Q: How does a small protein grip a surface where greasy side chains lie among charged ones? That is the problem posed by this site on a phosphotyrosine protein phosphatase I domain-containing protein from Actinomycetota.

The target sequence is: MGDPGTTGINVLLLCTGNMCRSPVAEAFLRRKVDAAGRTDVRVSSAGLLEAGRAAPDDNVAVMTSWGIDLIDHRSRQIDAEMLAAADLVVAMAREHVREVVVNVPDAWPRTFTLREIVRRGEEVGRRTAGQPLDEWIAKVHAGRSPAMLVGSSSADDVADPMGRSRKFYEAAAEEIEELVNRLYALVWGEQ

The starting 87-residue minibinder is: SNELTPKELYEFAYSYTKSKVEKVASLLLKELDPKVIEEFREAAEELLEALENADDSSLKEVQRLVAKLWEAYNKVMAAARRVEERR

Folding the sequences together gives this model.
């Protein structure tokens, strides 16, 4: 983890297609980071599937209502370089964590679902002023069971709105926005 | 910190492989390039065979085969998306 001392923090948001959920999480987190004037946090997103896809029309429309323009978003396919560069990987579902860990096992201690990192972070408490990110992540990681790498869980997953009506995209954006605000407060609220 | 053991990784690689096989089996395979399907099937079979007899010395080979399976799976899914887009 490249946090102690000087360099910026890289956060990678991940879902299956990088079309519906991770671009939303990326946009909300980036907005928080930018509004706080932080130049030491880099936010990006990727998916498991082939690159080059636009966000669905419903996703663009919903995010426009949040004041965020996704029209130029193009999906990226996750690779080993992105994973190695990320100080924190935040996925939308257990299946995404599983894909990362099977391919890059060393990423396990810094890879979480969004719901999981918020839940566990609230249990261990906010990262305190000056605390290196990797120290806080290690506290959040402590005691996690590899059993989550088998199966799925509605408790850990943000539902995929792909192929559903606009109201599913609205619900996903609302949930992700709330979780991202809580994640931001946990990691940067006292920084 | 909880690092994964080779045994845990192999168990997860097995579940991963079975999940991908089931996903591919759910596709309309007659509409897809048979060479892409065959490449995936061969990659899945190789990985499952390696996992059946894996021990601590197998780690590099299993990781290589997982990467091979991931690449083959992504080709299948890309082909499936192109068929869907043609409608």
């Amino acid at each position: 983890m490249g946090d102690p001392g000087t360099t910026g923090i890289n956060v990678l948001l991940l879902c299956t297609g990088n079309m519906c959920r991770s671009p939303v999480a990326e946009a909300f987190l980036r907005r928080k980071v930018d509004a706080a004037g932080r130049t030491d946090v880099r936010v990006s997103s990727a998916g498991l599937l082939e690159a080059g896809r636009a966000a669905p029309d419903d996703n663009v429309a919903v995010m426009t209502s949040w004041g965020i323009d996704l029209i130029d978003h193009r999906s990226r396919q996750i690779d080993a370089e992105m994973l190695a560069a990320a100080d924190l990987v935040v996925a939308m579902a257990r299946e995404h964590v599983r894909e990362v860990v099977v391919n890059v096992p060393d990423a396990w201690p810094r890879t979480f679902t969004l719901r999981e990192i918020v839940r566990r972070g609230e249990e261990v408490g906010r990262r305190t002023a000056g605390q290196p990110l990797d120290e806080w992540i290690a506290k959040v990681h402590a005691g996690r069971s590899p059993a989550m790498l088998v199966g799925s869980s509605s408790a850990d997953d943000v539902a995929d709105p792909m192929g559903r009506s606009r109201k599913f995209y609205e619900a996903a954006a609302e949930e992700i926005e709330e979780l991202v605000n809580r994640l931001y407060a946990l990691v940067w609220g006292e920084q | 910190s909880n690092e994964l053991t080779p045994k845990e990784l192999y168990e997860f690689a097995y579940s991963y492989t079975k999940s991908k096989v089931e996903k591919v089996a759910s596709l309309l395979l007659k509409e897809l390039d048979p060479k892409v399907i065959e490449e995936f099937r061969e990659a899945a079979e190789e990985l499952l065979e390696a996992l059946e007899n894996a021990d601590d010395s197998s780690l590099k080979e299993v990781q290589r085969l997982v990467a091979k399976l991931w690449e083959a799976y992504n080709k299948v899914m890309a082909a499936a998306r192109r068929v869907e887009e043609r409608r």

A: It has to cover the nonpolar patches while leaving the charges with partners or water. All structures and binding effects here are computed, not measured.

The binder's L4, L9 and F12 meet a patch that includes target V101, P105, W108, P146 and L149. Binder K20 and E85 form salt bridges with target E99 and R53. Each mutant is compared with the template, the best design so far.

Q: How does E3→Y + S15→A + W70→K bind compared with the starting template?

A: It is predicted to bind more tightly, and becomes the template. In the binder's opening loop, E3 has no steady partner, whereas Y3 rests against target D106 and P109. Position 15, in helix 1, trades a light touch on target V150 for one on R98, and K70, in helix 3, keeps the tryptophan's contact with target N103. Binder F12 also gains target R98, V101 and W108. No single mutation can take the credit.

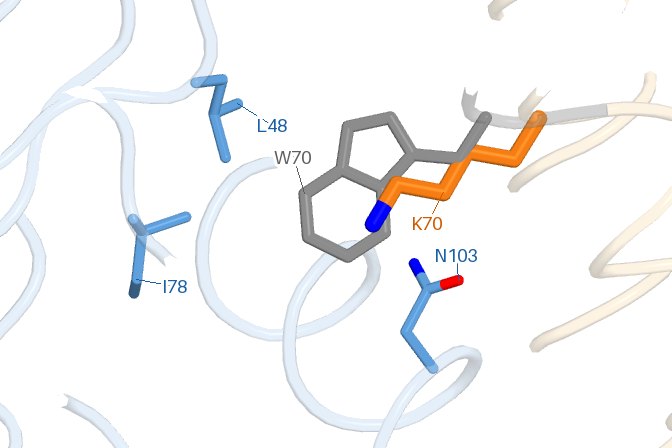
W70→K near target L48, I78 and N103, with the old side chain gray, the new one orange and target residues blue. Dashes in these pictures mark polar contacts in a single prediction; only those that persist from model to model count as bonds in the text.

Q: Is N74→L a gain, a loss or neutral?

A: A predicted gain, and it is carried forward. N74 in helix 3 has no lasting target contact, while leucine brushes target L48 and Q77. A nonpolar side chain probably suits the neighbouring leucine better than an amide does.

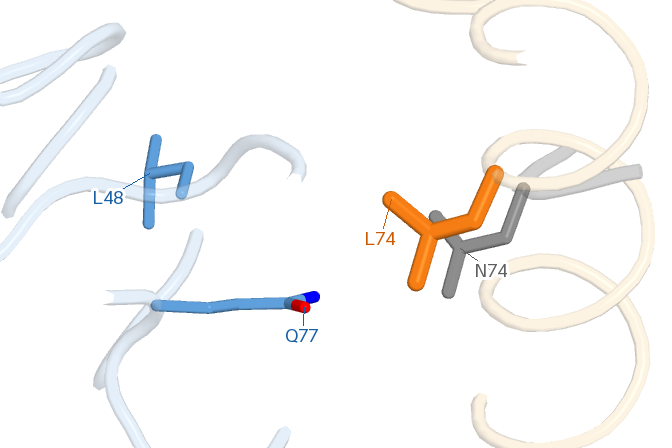
N74→L beside target L48 and Q77.

Q: Does the binder do better with Y3→M + F12→R + A13→K?

A: No, far worse in the prediction, with no reliable placement on the target. In this template Y3 grazes target W108, A13 grazes V102, and F12 nestles among R98, V101, W108, P146 and L149. Adding positive charge to that largely greasy patch is a plausible cause, though the mutations are not separated.

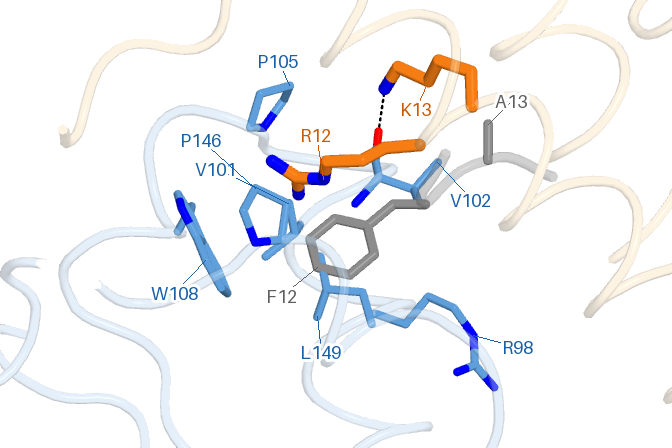
F12→R and A13→K near target R98, V101, V102, W108 and L149.

Q: Would N2→I compromise the binder's hold?

A: Unlikely; the modelled hold stays about the same, so the template is unchanged. This loop residue loses target P109 but keeps its contact and backbone hydrogen bond with H141. A backbone bond needs no particular side chain, which may explain the tolerance.

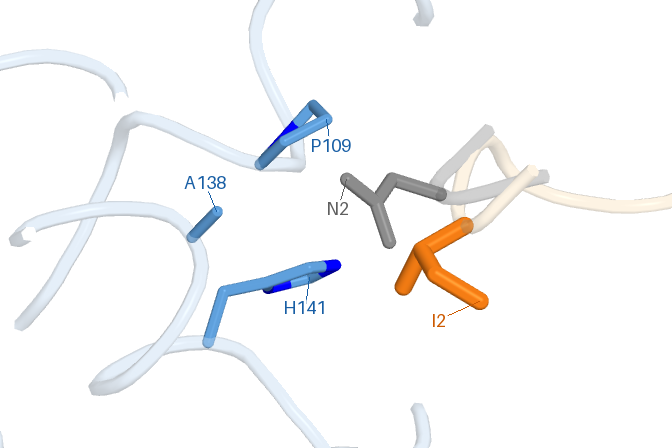
N2→I with target P109, A138 and H141.

Q: How does Y3→K affect the favourability of binding?

A: The computed favourability is essentially unaffected, and tyrosine stays. A slight contact with target W108 gives way to one with D106, without a salt bridge. Binder L4 picks up target P105, while N2 loses its hydrogen bond to H141.

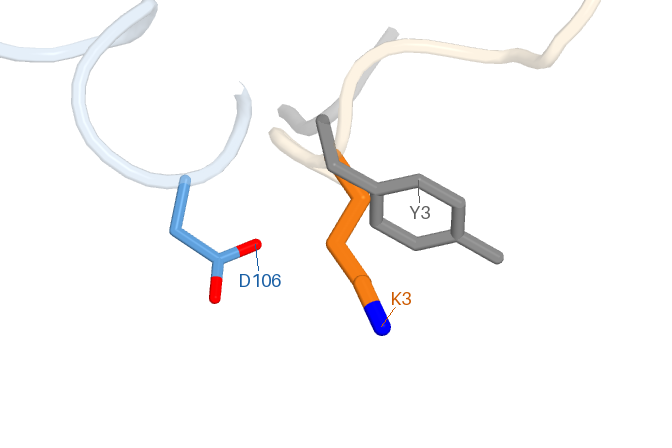
Y3→K beside target D106.

Q: Is L4→A expected to enhance or reduce affinity?

A: It is expected to reduce it. Leucine reaches from the loop to target V101, W108 and P146. Alanine keeps W108 and adds contact and a backbone hydrogen bond with P105, but loses V101 and P146. Binder E11 gains target P146, while N2 leaves H141 and R81 loses its packing against R53. A methyl group seems too small to fill leucine's place.

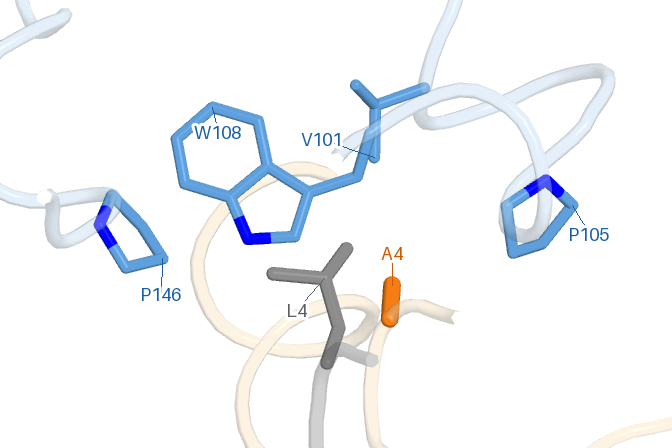
L4→A among target V101, P105, W108 and P146.

Q: How does L74→Y compare with the template?

A: It is predicted to bind more weakly. Leucine only skims target L48 and Q77, whereas tyrosine lies against L49 and E99 and hydrogen-bonds to E99, as binder Y16 now does too. However, binder F12 loses target W108. The larger ring may shift the binder at the expense of its nonpolar fit; extra hydrogen bonds guarantee nothing.

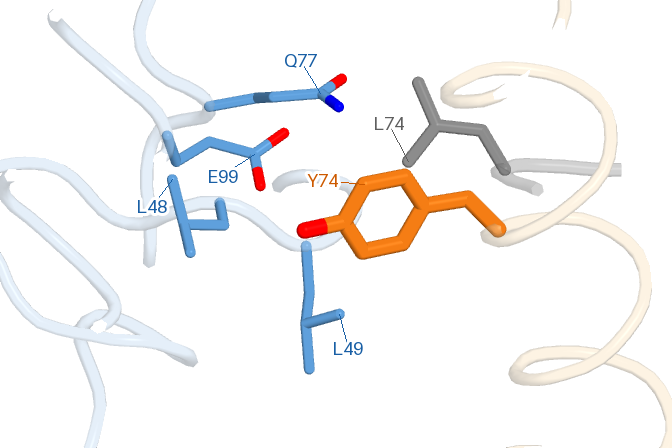
L74→Y with target L48, L49, Q77 and E99.

Q: Gain, loss or neutral for Y3→R?

A: Neutral, as modelled, so it is not kept. Tyrosine's slight touch on target W108 disappears, arginine finds no steady partner, and binder N2 loses its hydrogen bond to H141. As with lysine, the side chain here appears to matter little.

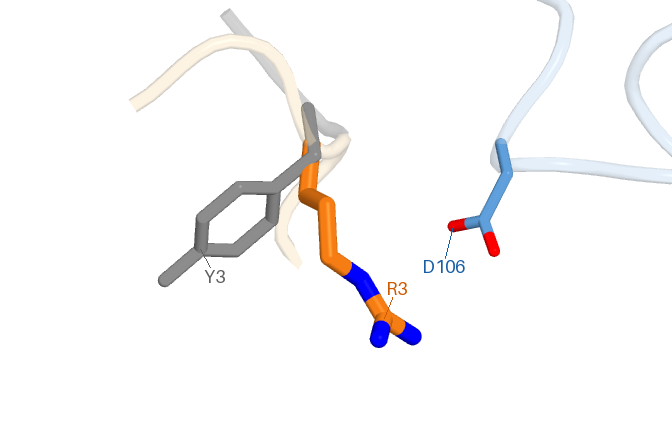
Y3→R near target D106.

Q: Does L4→W + E8→Q + L74→F improve binding?

A: No, predicted binding is far worse, and no dependable complex emerges. In the template, L4 meets target V101, W108 and P146, E8 in helix 1 also meets P146, and L74 sits lightly by L48 and Q77. The larger rings may crowd the interface, but this mutant cannot assign the blame.

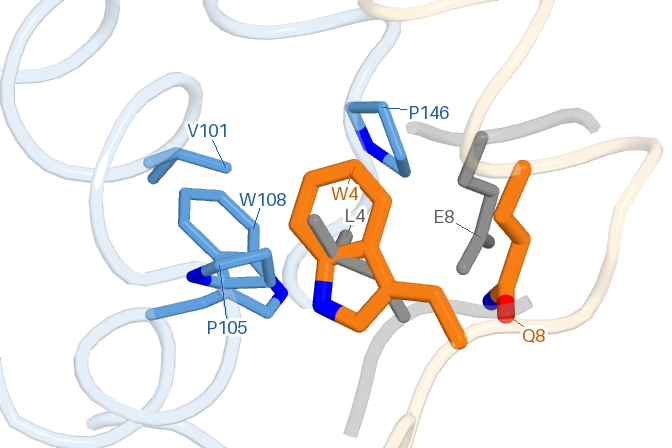
L4→W and E8→Q near target V101, P105, W108 and P146.

Q: Would L4→R weaken the hold?

A: Yes, severely according to the prediction, which leaves the binder's position uncertain. Leucine's neighbours, target V101, W108 and P146, offer nothing to offset a positive charge, so arginine is probably costly to bury there.

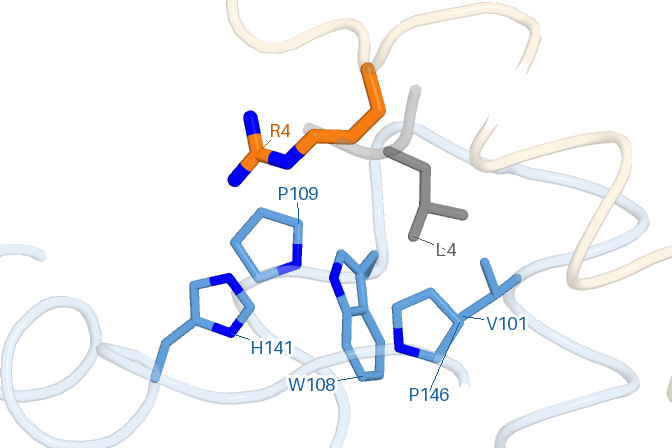
L4→R with target V101, W108, P109, H141 and P146.

Q: What does V66→L do to the favourability of binding?

A: It falls sharply in the calculation, with no trustworthy docked arrangement. Valine in helix 3 sits against target V102. Leucine is also nonpolar but reaches farther and branches differently, suggesting a close fit with little spare room.

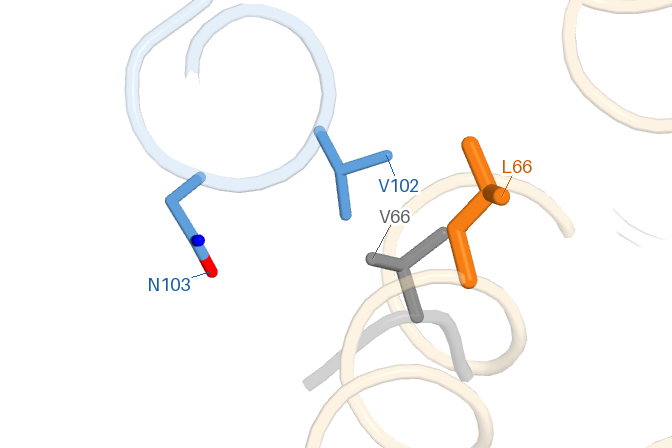
V66→L beside target V102 and N103.

Q: Should L4→W alone enhance or reduce affinity?

A: It is expected to reduce it greatly, and the binder has no well-defined placement. Tryptophan probably cannot fit leucine's space among target V101, W108 and P146. This mutation alone could account for the earlier result with L4→W + E8→Q + L74→F.

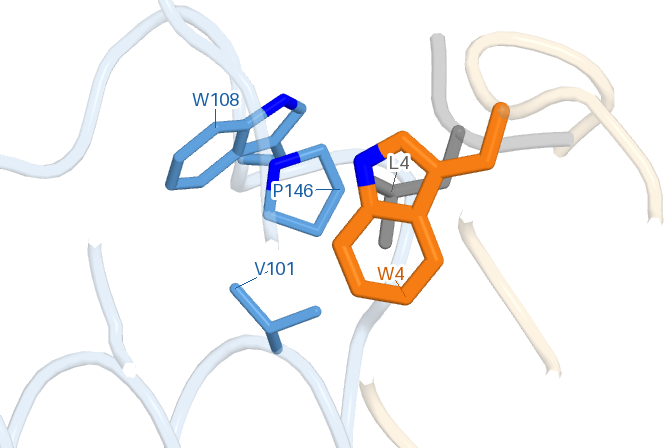
L4→W among target V101, W108 and P146.

Q: How does F12→Y bind relative to the template?

A: Far more weakly in the prediction, without a credible bound structure. Phenylalanine is surrounded by target R98, V101, W108, P146 and L149. Tyrosine adds only a hydroxyl, which may lack either room or a hydrogen-bond partner.

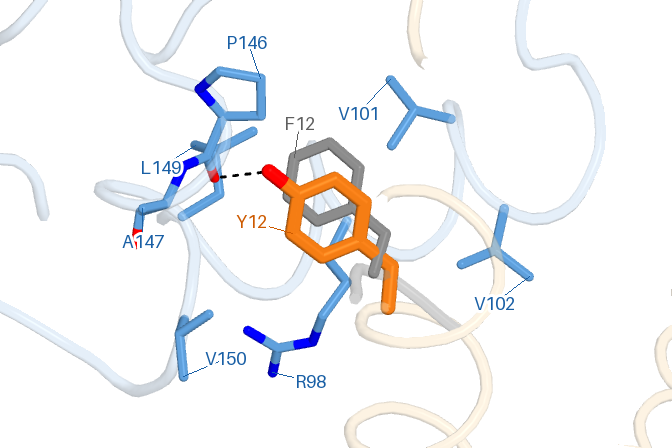
F12→Y near target R98, V101, V102, P146 and L149.

Q: Is E8→L a gain, a loss or neutral?

A: A large predicted loss. Leucine touches target P146 just as glutamate does, and binder F12 loses target W108. These contacts do not explain so large a drop.

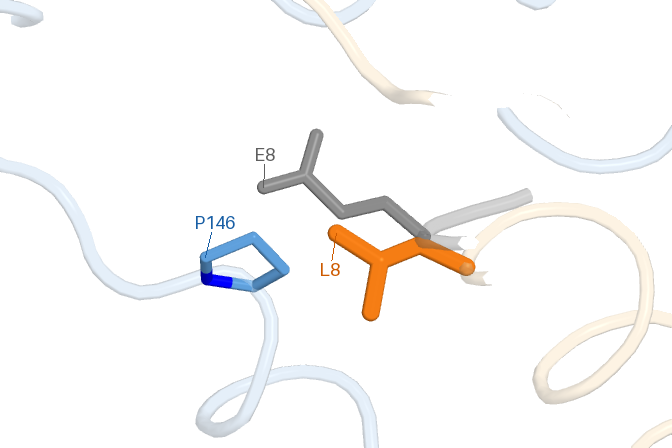
E8→L beside target P146.

Q: Is binding better with L4→K + F12→N + L74→Y?

A: No, it is computed to be far worse, and the binder cannot be placed reliably. Polar groups replace both L4 and F12 against the patch around target V101, W108 and P146, which probably hurts. L74→Y is already unfavourable alone, and the individual shares are unknown.

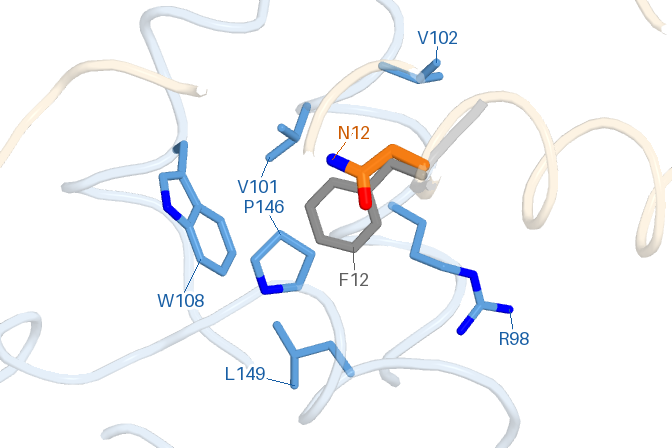
F12→N, with the mutant laid onto the earlier design's pose, near target R98, V101, W108, P146 and L149.

Q: Would F12→I compromise the hold?

A: Unlikely; the predicted hold tightens greatly, and this becomes the template. Isoleucine keeps target R98 and L149, gives up V101, W108 and P146, and gains V102. Binder A15 now meets target V150 and Y16 meets R98, although L4 loses V101. A smaller, still nonpolar side chain may let helix 1 settle more snugly.

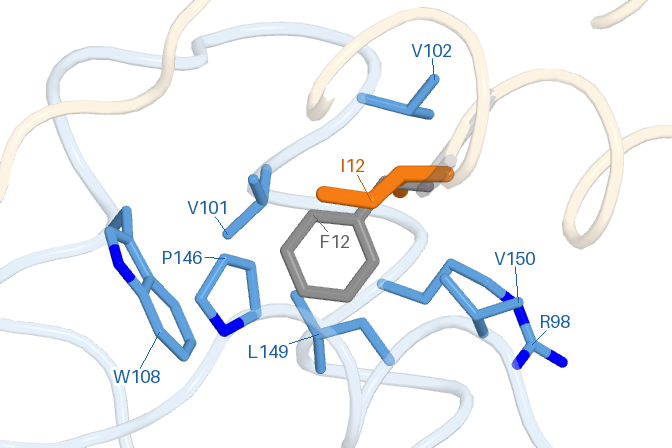
F12→I among target R98, V101, V102, W108, P146, L149 and V150.

Q: Which design is best overall?

A: The one carrying E3→Y + F12→I + S15→A + W70→K + N74→L. It is predicted to bind far better than the start, with a confidently modelled interface.

Its sequence is: SNYLTPKELYEIAYAYTKSKVEKVASLLLKELDPKVIEEFREAAEELLEALENADDSSLKEVQRLVAKLKEAYLKVMAAARRVEERR

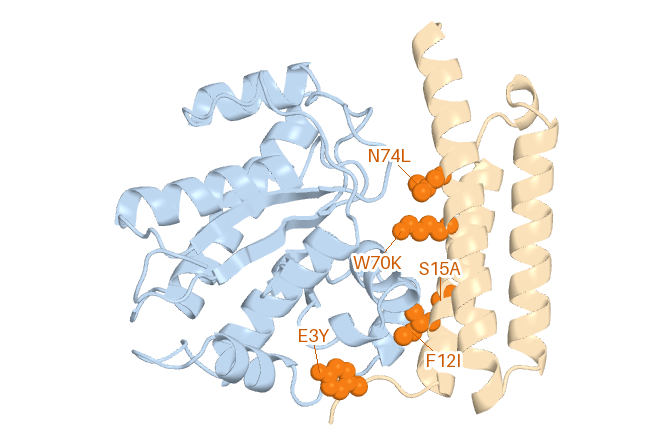
The final complex, with the target pale blue, the binder pale orange and side chains that differ from the start as orange spheres.

Q: What does this target want from a binder?

A: The predictions favour nonpolar side chains of carefully matched size: leucine at binder position 4 against target P105, W108 and P146, isoleucine at 12 against R98, V102 and L149, valine at 66 against V102, and leucine at 74, which ends up against L49. They also prefer glutamate to leucine at 8. Binder L9, Y16 and M77 add packing, and K20 and E85 pair with target E99 and R53, though none of these is varied. Positions 2 and 3 tolerate the substitutions tried singly.

The changes to avoid, on these predictions, are shrinking, enlarging or charging position 4, placing tyrosine at 12 or 74, and lengthening the side chain at 66.